# Minibinder variants against a DUF4783 domain-containing protein

The target was a DUF4783 domain-containing protein from Echinicola.

Target sequence: MILMGSSVWAQHDDSKEIAISIKAGSSKDLAAFFDRNVELSINGNEGDYSKNQAELVMRDFFKKFAPSDFEIVHRGTSGNQIEYFIGTYDSAGTKFRILIKCKKDSGGCSIYALDITKE

Starting binder sequence: SNVAGMSLEEFVAYVAGLLRRRAPRGYQAKGERLARNLERIAARQGPEAPKHFAMFLRSEIRRLRRAGAPAEALEFFEEILSIVEEYARSQ

Predicted starting complex, target first:
Amino acid sequence: MILMGSSVWAQHDDSKEIAISIKAGSSKDLAAFFDRNVELSINGNEGDYSKNQAELVMRDFFKKFAPSDFEIVHRGTSGNQIEYFIGTYDSAGTKFRILIKCKKDSGGCSIYALDITKE
Amino acid sequence: SNVAGMSLEEFVAYVAGLLRRRAPRGYQAKGERLARNLERIAARQGPEAPKHFAMFLRSEIRRLRRAGAPAEALEFFEEILSIVEEYARSQ
Repeated sequence: MILMGSSVWAQHDDSKEIAISIKAGSSKDLAAFFDRNVELSINGNEGDYSKNQAELVMRDFFKKFAPSDFEIVHRGTSGNQIEYFIGTYDSAGTKFRILIKCKKDSGGCSIYALDITKE
Repeated sequence: SNVAGMSLEEFVAYVAGLLRRRAPRGYQAKGERLARNLERIAARQGPEAPKHFAMFLRSEIRRLRRAGAPAEALEFFEEILSIVEEYARSQ
């Protein structure tokens, strides 16, 4: 998060920090946004993981498919409590689409589901 | 299914209508939320809207299955997903 040197009226935009974490291939930075439990689906391989386990799964994903690019191409809401983002991920010509589902609360985005599908 | 020939606007109205009117007992609120989500995606995304809605709906169905939703509900939402995927593929 950028410090208070930004305008006081500016809202924290967790989507930018999430996108930066993914683009950097940093499972540690991404996991800072994870809820206590995260549902991960990677090419149909589904699991329910603790935050720490989900970080390790994402570390392995980023190691195997290092990011060349990542861009959020859609964001939306579902009901009062859910915000989600869809992004395009490129790893040296191998392309994925990523869905990130967040619980919205006073502390920002808490990622509870992450789906990665090869295109 | 014959959705391939629909405009995006017709497709959105058709699927949102199904979600609102045909959602099983106990899932009417979820049907309404999904219908609104589809309409919002379509307003913002144009041709990519069916693909993005399909991705979101697929994730929602996984959560319902893991939560033990009854077969009737899963079958309904899976039918909706199939319709959306067919449309997305045809575009």

The structures and binding effects described here, however plausible, were computed and not measured.

## The middle of the interface

The first variant carried R40->K + S59->A and was made from the starting binder, the initial template. Binder R40, on helix 2, only grazed target T77, while binder S59, on helix 3, hydrogen-bonded to target K101 and D115. With these mutations, the binder was predicted to grip the target far worse, and the template was kept.

The variant could not be placed reliably on the target. Lysine preserves arginine's charge, whereas alanine lacks serine's hydroxyl, so lost hydrogen bonding at position 59 seemed the likelier cause. Neither mutation was tested alone.

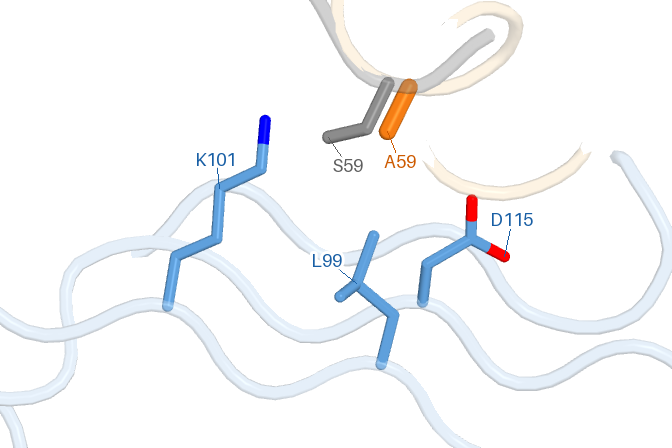
Binder S59->A, with the old side chain in gray, the new one in orange, and target L99, K101 and D115 in blue. In every panel, a dashed line is a polar contact in that particular model; the discussion ignores those that don't recur across predictions.

The next mutation was N37->Y on binder helix 2, where the asparagine both hydrogen-bonded to target Y84 and lay against it. The result was a large loss of predicted affinity, and N37 stayed.

No dependable bound structure emerged. An aromatic ring can look like a natural partner for a target tyrosine, but it probably could not fit the space or reproduce the hydrogen bond of the short amide.

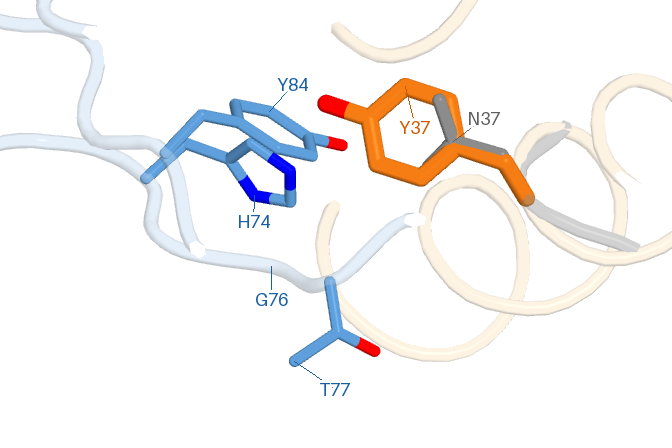
Binder N37->Y, overlaid on the template's pose, with target H74, G76, T77 and Y84.

R33->Y + F56->W changed both contacting helices. Binder R33 lightly brushed target S78 and G79, and binder F56 rested against target S78, Y84 and K101. Together the mutations strongly disfavored modelled binding, and neither was retained.

The variant's position on the target was uncertain. Tryptophan may have been too bulky for the site that held phenylalanine, although the tyrosine at position 33 could also have contributed.

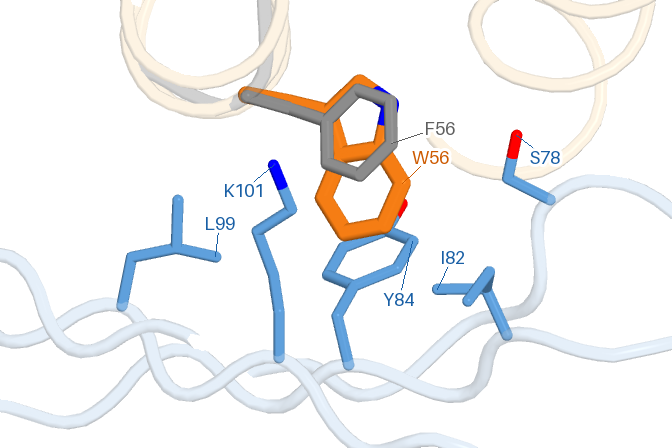
Binder F56->W, overlaid on the template's pose, with target S78, I82, Y84, L99 and K101.

F56->A changed only the binder ring that lay against target S78, Y84 and K101. With alanine there, the binder was expected to hold the target much less well, so the template remained.

The complex had no well-defined arrangement. Cutting a phenyl ring back to a methyl group presumably left a gap where the template had buried nonpolar surface against the target's strands.

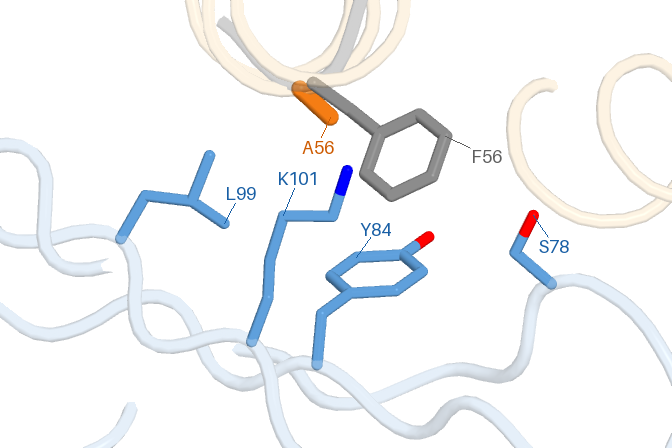
Binder F56->A beside target S78, Y84, L99 and K101.

M55->E + F56->N replaced neighbors on binder helix 3. M55 lay across target R97, I98 and L99, next to the contacts of F56 with target S78, Y84 and K101. This variant gave a steep drop in predicted affinity and was set aside.

No trustworthy binding mode was found. Glutamate could in principle pair with target R97, but burying polar groups costs them their contact with water. That cost, along with lost hydrophobic packing, may have outweighed any attraction. The share of each mutation remained unknown.

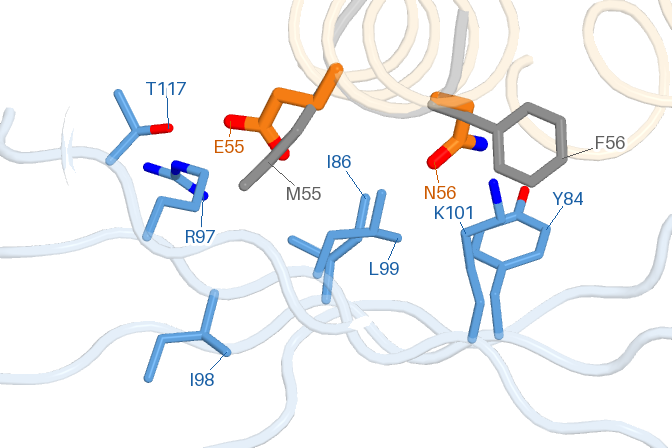
Binder M55->E + F56->N, overlaid on the template's pose, with target Y84, I86, R97, I98, L99 and K101.

## Helix 2 beside the target loop

R33->D was made alone, at the binder arginine that skimmed target S78 and the loop residue G79. The mutation strongly favored predicted binding, and this variant became the template.

Binder D33 sat against target S78 and hydrogen-bonded to it and to the backbone of G79. Elsewhere, binder N37 gained a hydrogen bond to the target T77 backbone, and binder H52 and M55 gained packing against target R97 and D115, respectively. Binder Q45 lost its hydrogen bond to target H74, and binder F56 lost its packing against target K101. A short carboxylate readily accepts hydrogen bonds from hydroxyls and backbone amides, so it probably anchored this edge better than a long, mobile arginine.

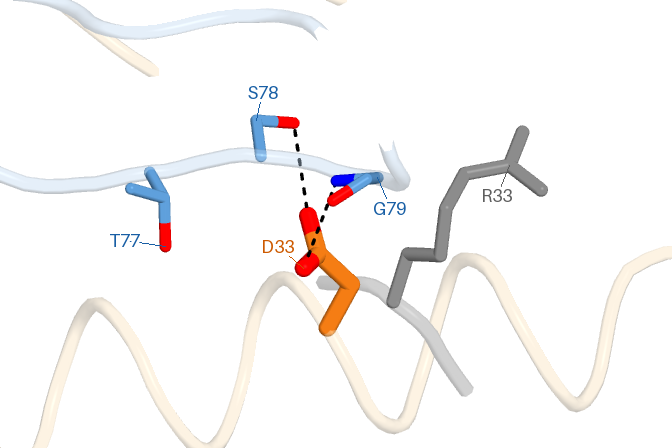
Binder R33->D beside target T77, S78 and G79.

## Helix 3 across the target strands

M55->S replaced the binder methionine that now lay over target R97, I98, L99 and D115. With serine, the binder's computed grip was far weaker, and M55 was kept.

Binder S55 made only glancing contact with target R97, L99 and D115. Methionine is long, flexible and nonpolar, able to cover both a leucine and the carbon stems of charged residues. Serine was probably too short and polar to do the same.

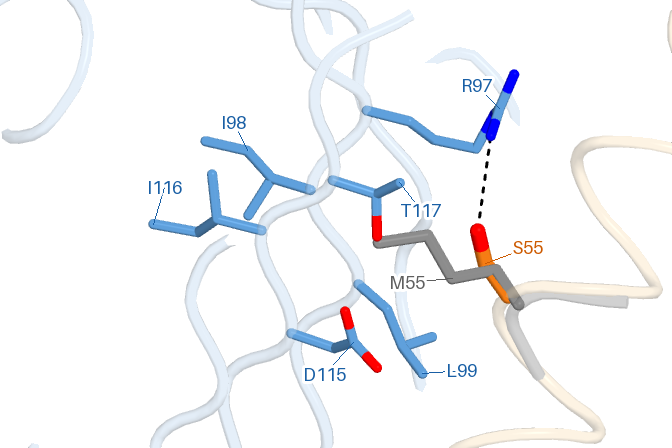
Binder M55->S with target R97, I98, L99, D115, I116 and T117.

S59->Y altered the binder serine that hydrogen-bonded to target K101 in this template. Predicted affinity fell sharply, and the variant was dropped.

Its bound geometry could not be established. Tyrosine retains a hydroxyl but holds it at the far end of a rigid ring, which likely crowded a spot where the helix ran close to the target.

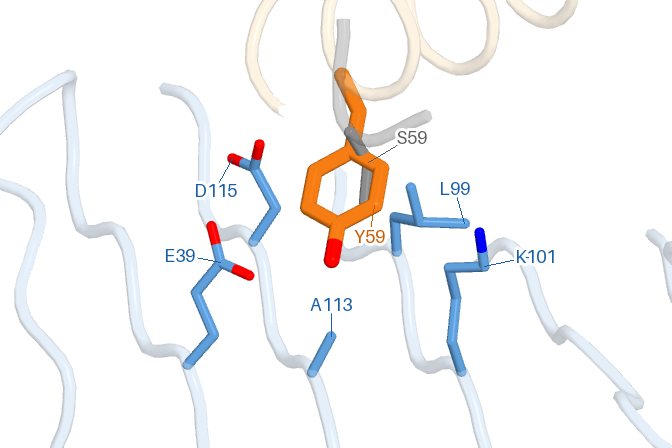
Binder S59->Y with target E39, L99, K101, A113 and D115.

E60->Y changed the adjacent binder residue, which formed a salt bridge with target K101. The mutation heavily disfavored binding in the prediction, so E60 remained.

The modelled placement was again unreliable. Removing the negative charge that complemented the target lysine was a plausible cause, though the added bulk of the ring could have mattered too.

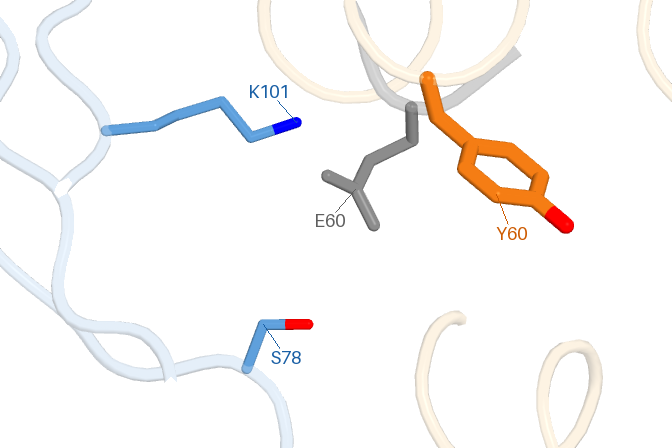
Binder E60->Y beside target S78 and K101.

H52->S lay nearer the start of helix 3, where the binder histidine leaned on target I86 and R97 and hydrogen-bonded to R97. With this mutation, the binder was predicted to grip the target better. The variant became the template, carrying D33 and S52.

Binder S52 kept the packing against target I86 and the hydrogen bond to R97, but no longer packed against that arginine. Binder Q45 also lost a hydrogen bond to the target V73 backbone. The contacts alone did not explain the gain. Perhaps serine supplied the useful interactions with less crowding.

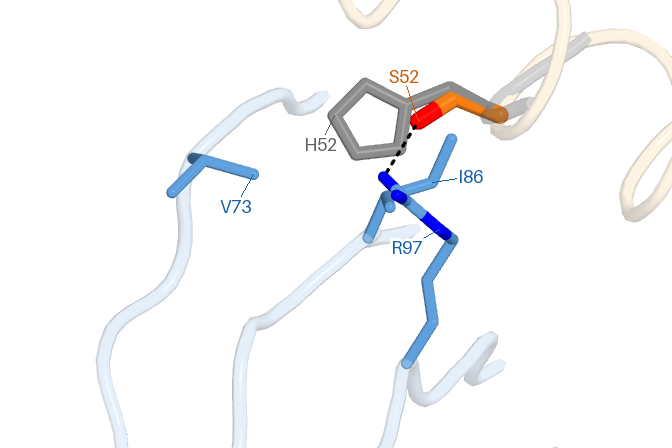
Binder H52->S with target V73, I86 and R97.

F56->H exchanged rings at the binder position that packed against target Y84 in this template. The variant showed a large loss of computed affinity and was not carried forward.

Binder H56 still met target Y84. However, binder D33 lost its packing against target S78 and its hydrogen bond to the G79 backbone, and binder N37 lost its bond to the target T77 backbone. The smaller, more polar ring may have changed how helix 2 was seated. Taken with the alanine variant, this suggested that both the size and the hydrophobicity of phenylalanine mattered.

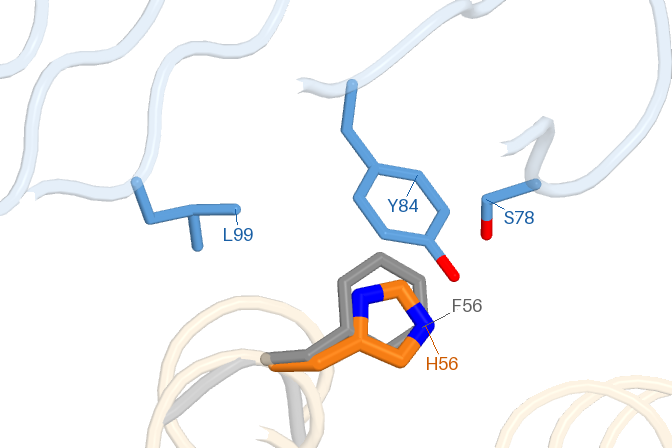
Binder F56->H with target S78, Y84 and L99.

S59->Q put a longer polar side chain in place of the binder serine bonded to target K101. This strongly disfavored predicted binding, and the template was unchanged.

Binder Q59 hydrogen-bonded to target K101 and D115 and pressed against L99 and K101. Binder I41 gained packing with target I86, as did binder F56 with target L99 and K101. These added contacts did not account for the result. Glutamine may have fitted only with strain, consistent with the tyrosine variant and a site suited to a small polar residue.

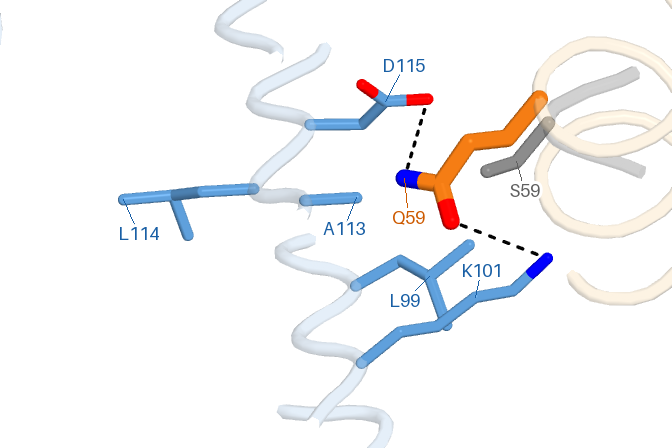
Binder S59->Q with target L99, K101, A113, L114 and D115.

## The rim of the interface

R66->T lay toward the end of binder helix 3, where the arginine ran alongside target E39 and formed a salt bridge with it. With threonine, the binder was expected to grip the target worse, so R66 was retained.

Binder T66 had no persistent contact with the target. A short, neutral side chain apparently could neither reach nor complement this acidic edge. The penalty was milder than those near the middle of the helix, perhaps because the site was more exposed to water.

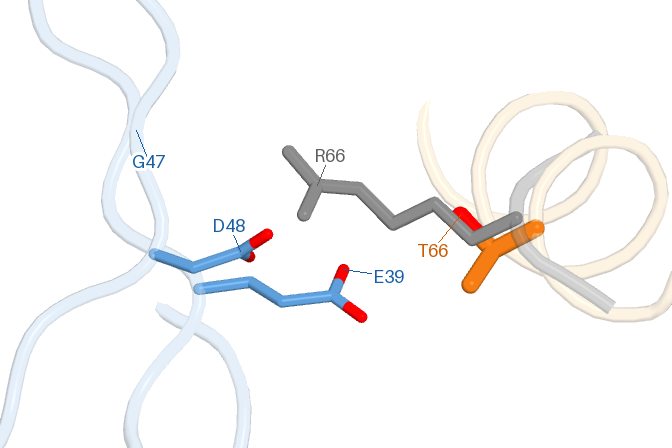
Binder R66->T with target E39, G47 and D48.

R40->A + R63->D replaced two binder arginines. R40 scarcely reached target H74 and T77, while R63 packed against target E39 and Y112 and formed a salt bridge with E39. The variant brought a large gain in predicted affinity, and both mutations entered the template.

Binder A40 just grazed target H74. Binder D63 formed a salt bridge with target K101 and both hydrogen-bonded to and rested on Y112, despite lying near the like charge of target E39. On helix 2, binder K30 and R36 gained hydrogen bonds to target S78 and T77, respectively, and binder I41 gained packing with target I86. Binder D33 lost its hydrogen bond to target S78.

In the starting complex, binder R63 had sat near the positive target K101, so reversing its charge may have turned repulsion into attraction. Shortening residue 40 may also have let helix 2 settle. Neither mutation could be credited separately.

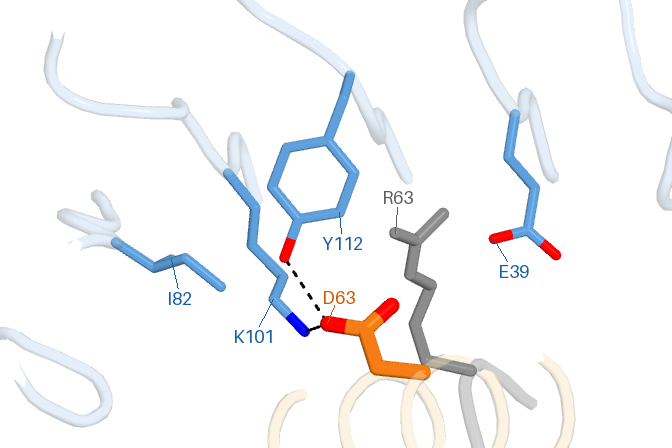
Binder R63->D with target E39, I82, K101 and Y112.

R44->F changed a binder helix 2 arginine that hydrogen-bonded to the target V73 backbone and lay against H74. The mutation had a roughly neutral influence on modelled binding, and the template kept R44.

Binder F44 made only faint contact with target V73 and H74, and binder I41 lost its packing against target I86. Since these losses cost so little, the interactions at this edge probably contributed only modestly.

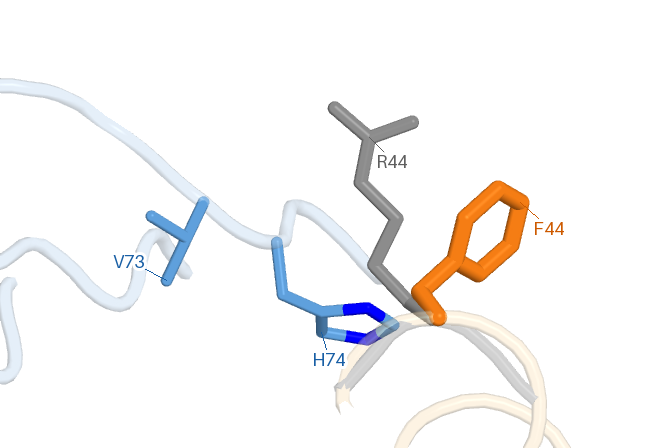
Binder R44->F beside target V73 and H74.

## The contact face of helix 3

M55->T + D63->Y altered positions about two helical turns apart. Binder M55 covered target R97, I98, L99, D115 and I116. Binder D63 paired with target K101, bonded to and packed against Y112, and lay close to E39. With both mutations, the predicted grip was far worse, and the template stood.

Binder T55 hardly reached target R97, L99 and D115, and binder Y63 found no stable partner. Binder D33 regained its hydrogen bond to target S78, but binder K30 and R36 lost theirs to target S78 and T77, and binder S59 stopped packing against target K101. Threonine probably left the methionine site underfilled, as serine had, although the lost salt bridge may have contributed as well.

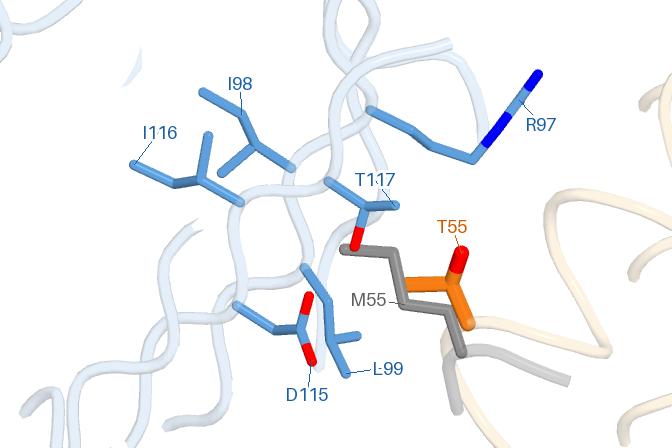
Binder M55->T with target R97, I98, L99, D115, I116 and T117.

## The interface as a whole

The best design overall carried R33->D + R40->A + H52->S + R63->D. Its predicted binding was far better than that of the starting binder, and its interface was modelled with confidence.

Final binder sequence: SNVAGMSLEEFVAYVAGLLRRRAPRGYQAKGEDLARNLEAIAARQGPEAPKSFAMFLRSEIRDLRRAGAPAEALEFFEEILSIVEEYARSQ

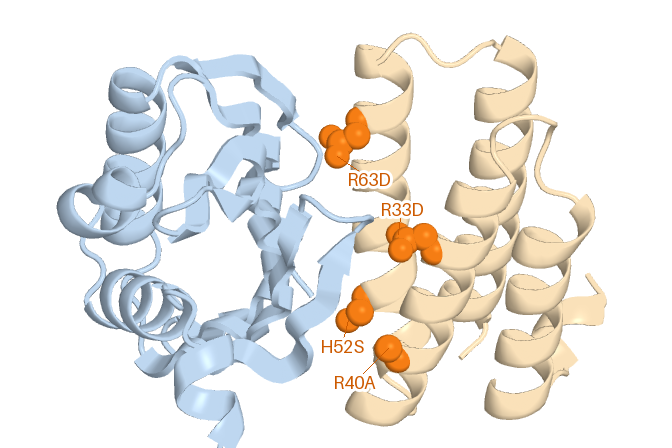
The final complex, with the target in pale blue, the binder in pale orange, and side chains that differ from the start as orange spheres.

The predictions favored a hydrophobic center on binder helix 3, with a long methionine at 55 over target R97 to L99 and phenylalanine at 56 against target Y84. Around it they favored compact hydrogen-bonding residues: serine at binder 52 and 59, facing target R97 and K101, asparagine at binder 37 by target Y84, and aspartate at binder 33 by target S78 and G79.

The preferred charges followed the local surface, with binder E60 toward target K101 and binder R66 toward target E39 and D48. Binder D63 also paired with target K101, but its benefit was seen only together with binder A40.

The predictions argued against short or polar replacements at binder 55 and 56, larger residues at 59, tyrosine at 37 or 60, and a short neutral residue at 66. Binder position 44, on the rim, tolerated phenylalanine without gaining from it.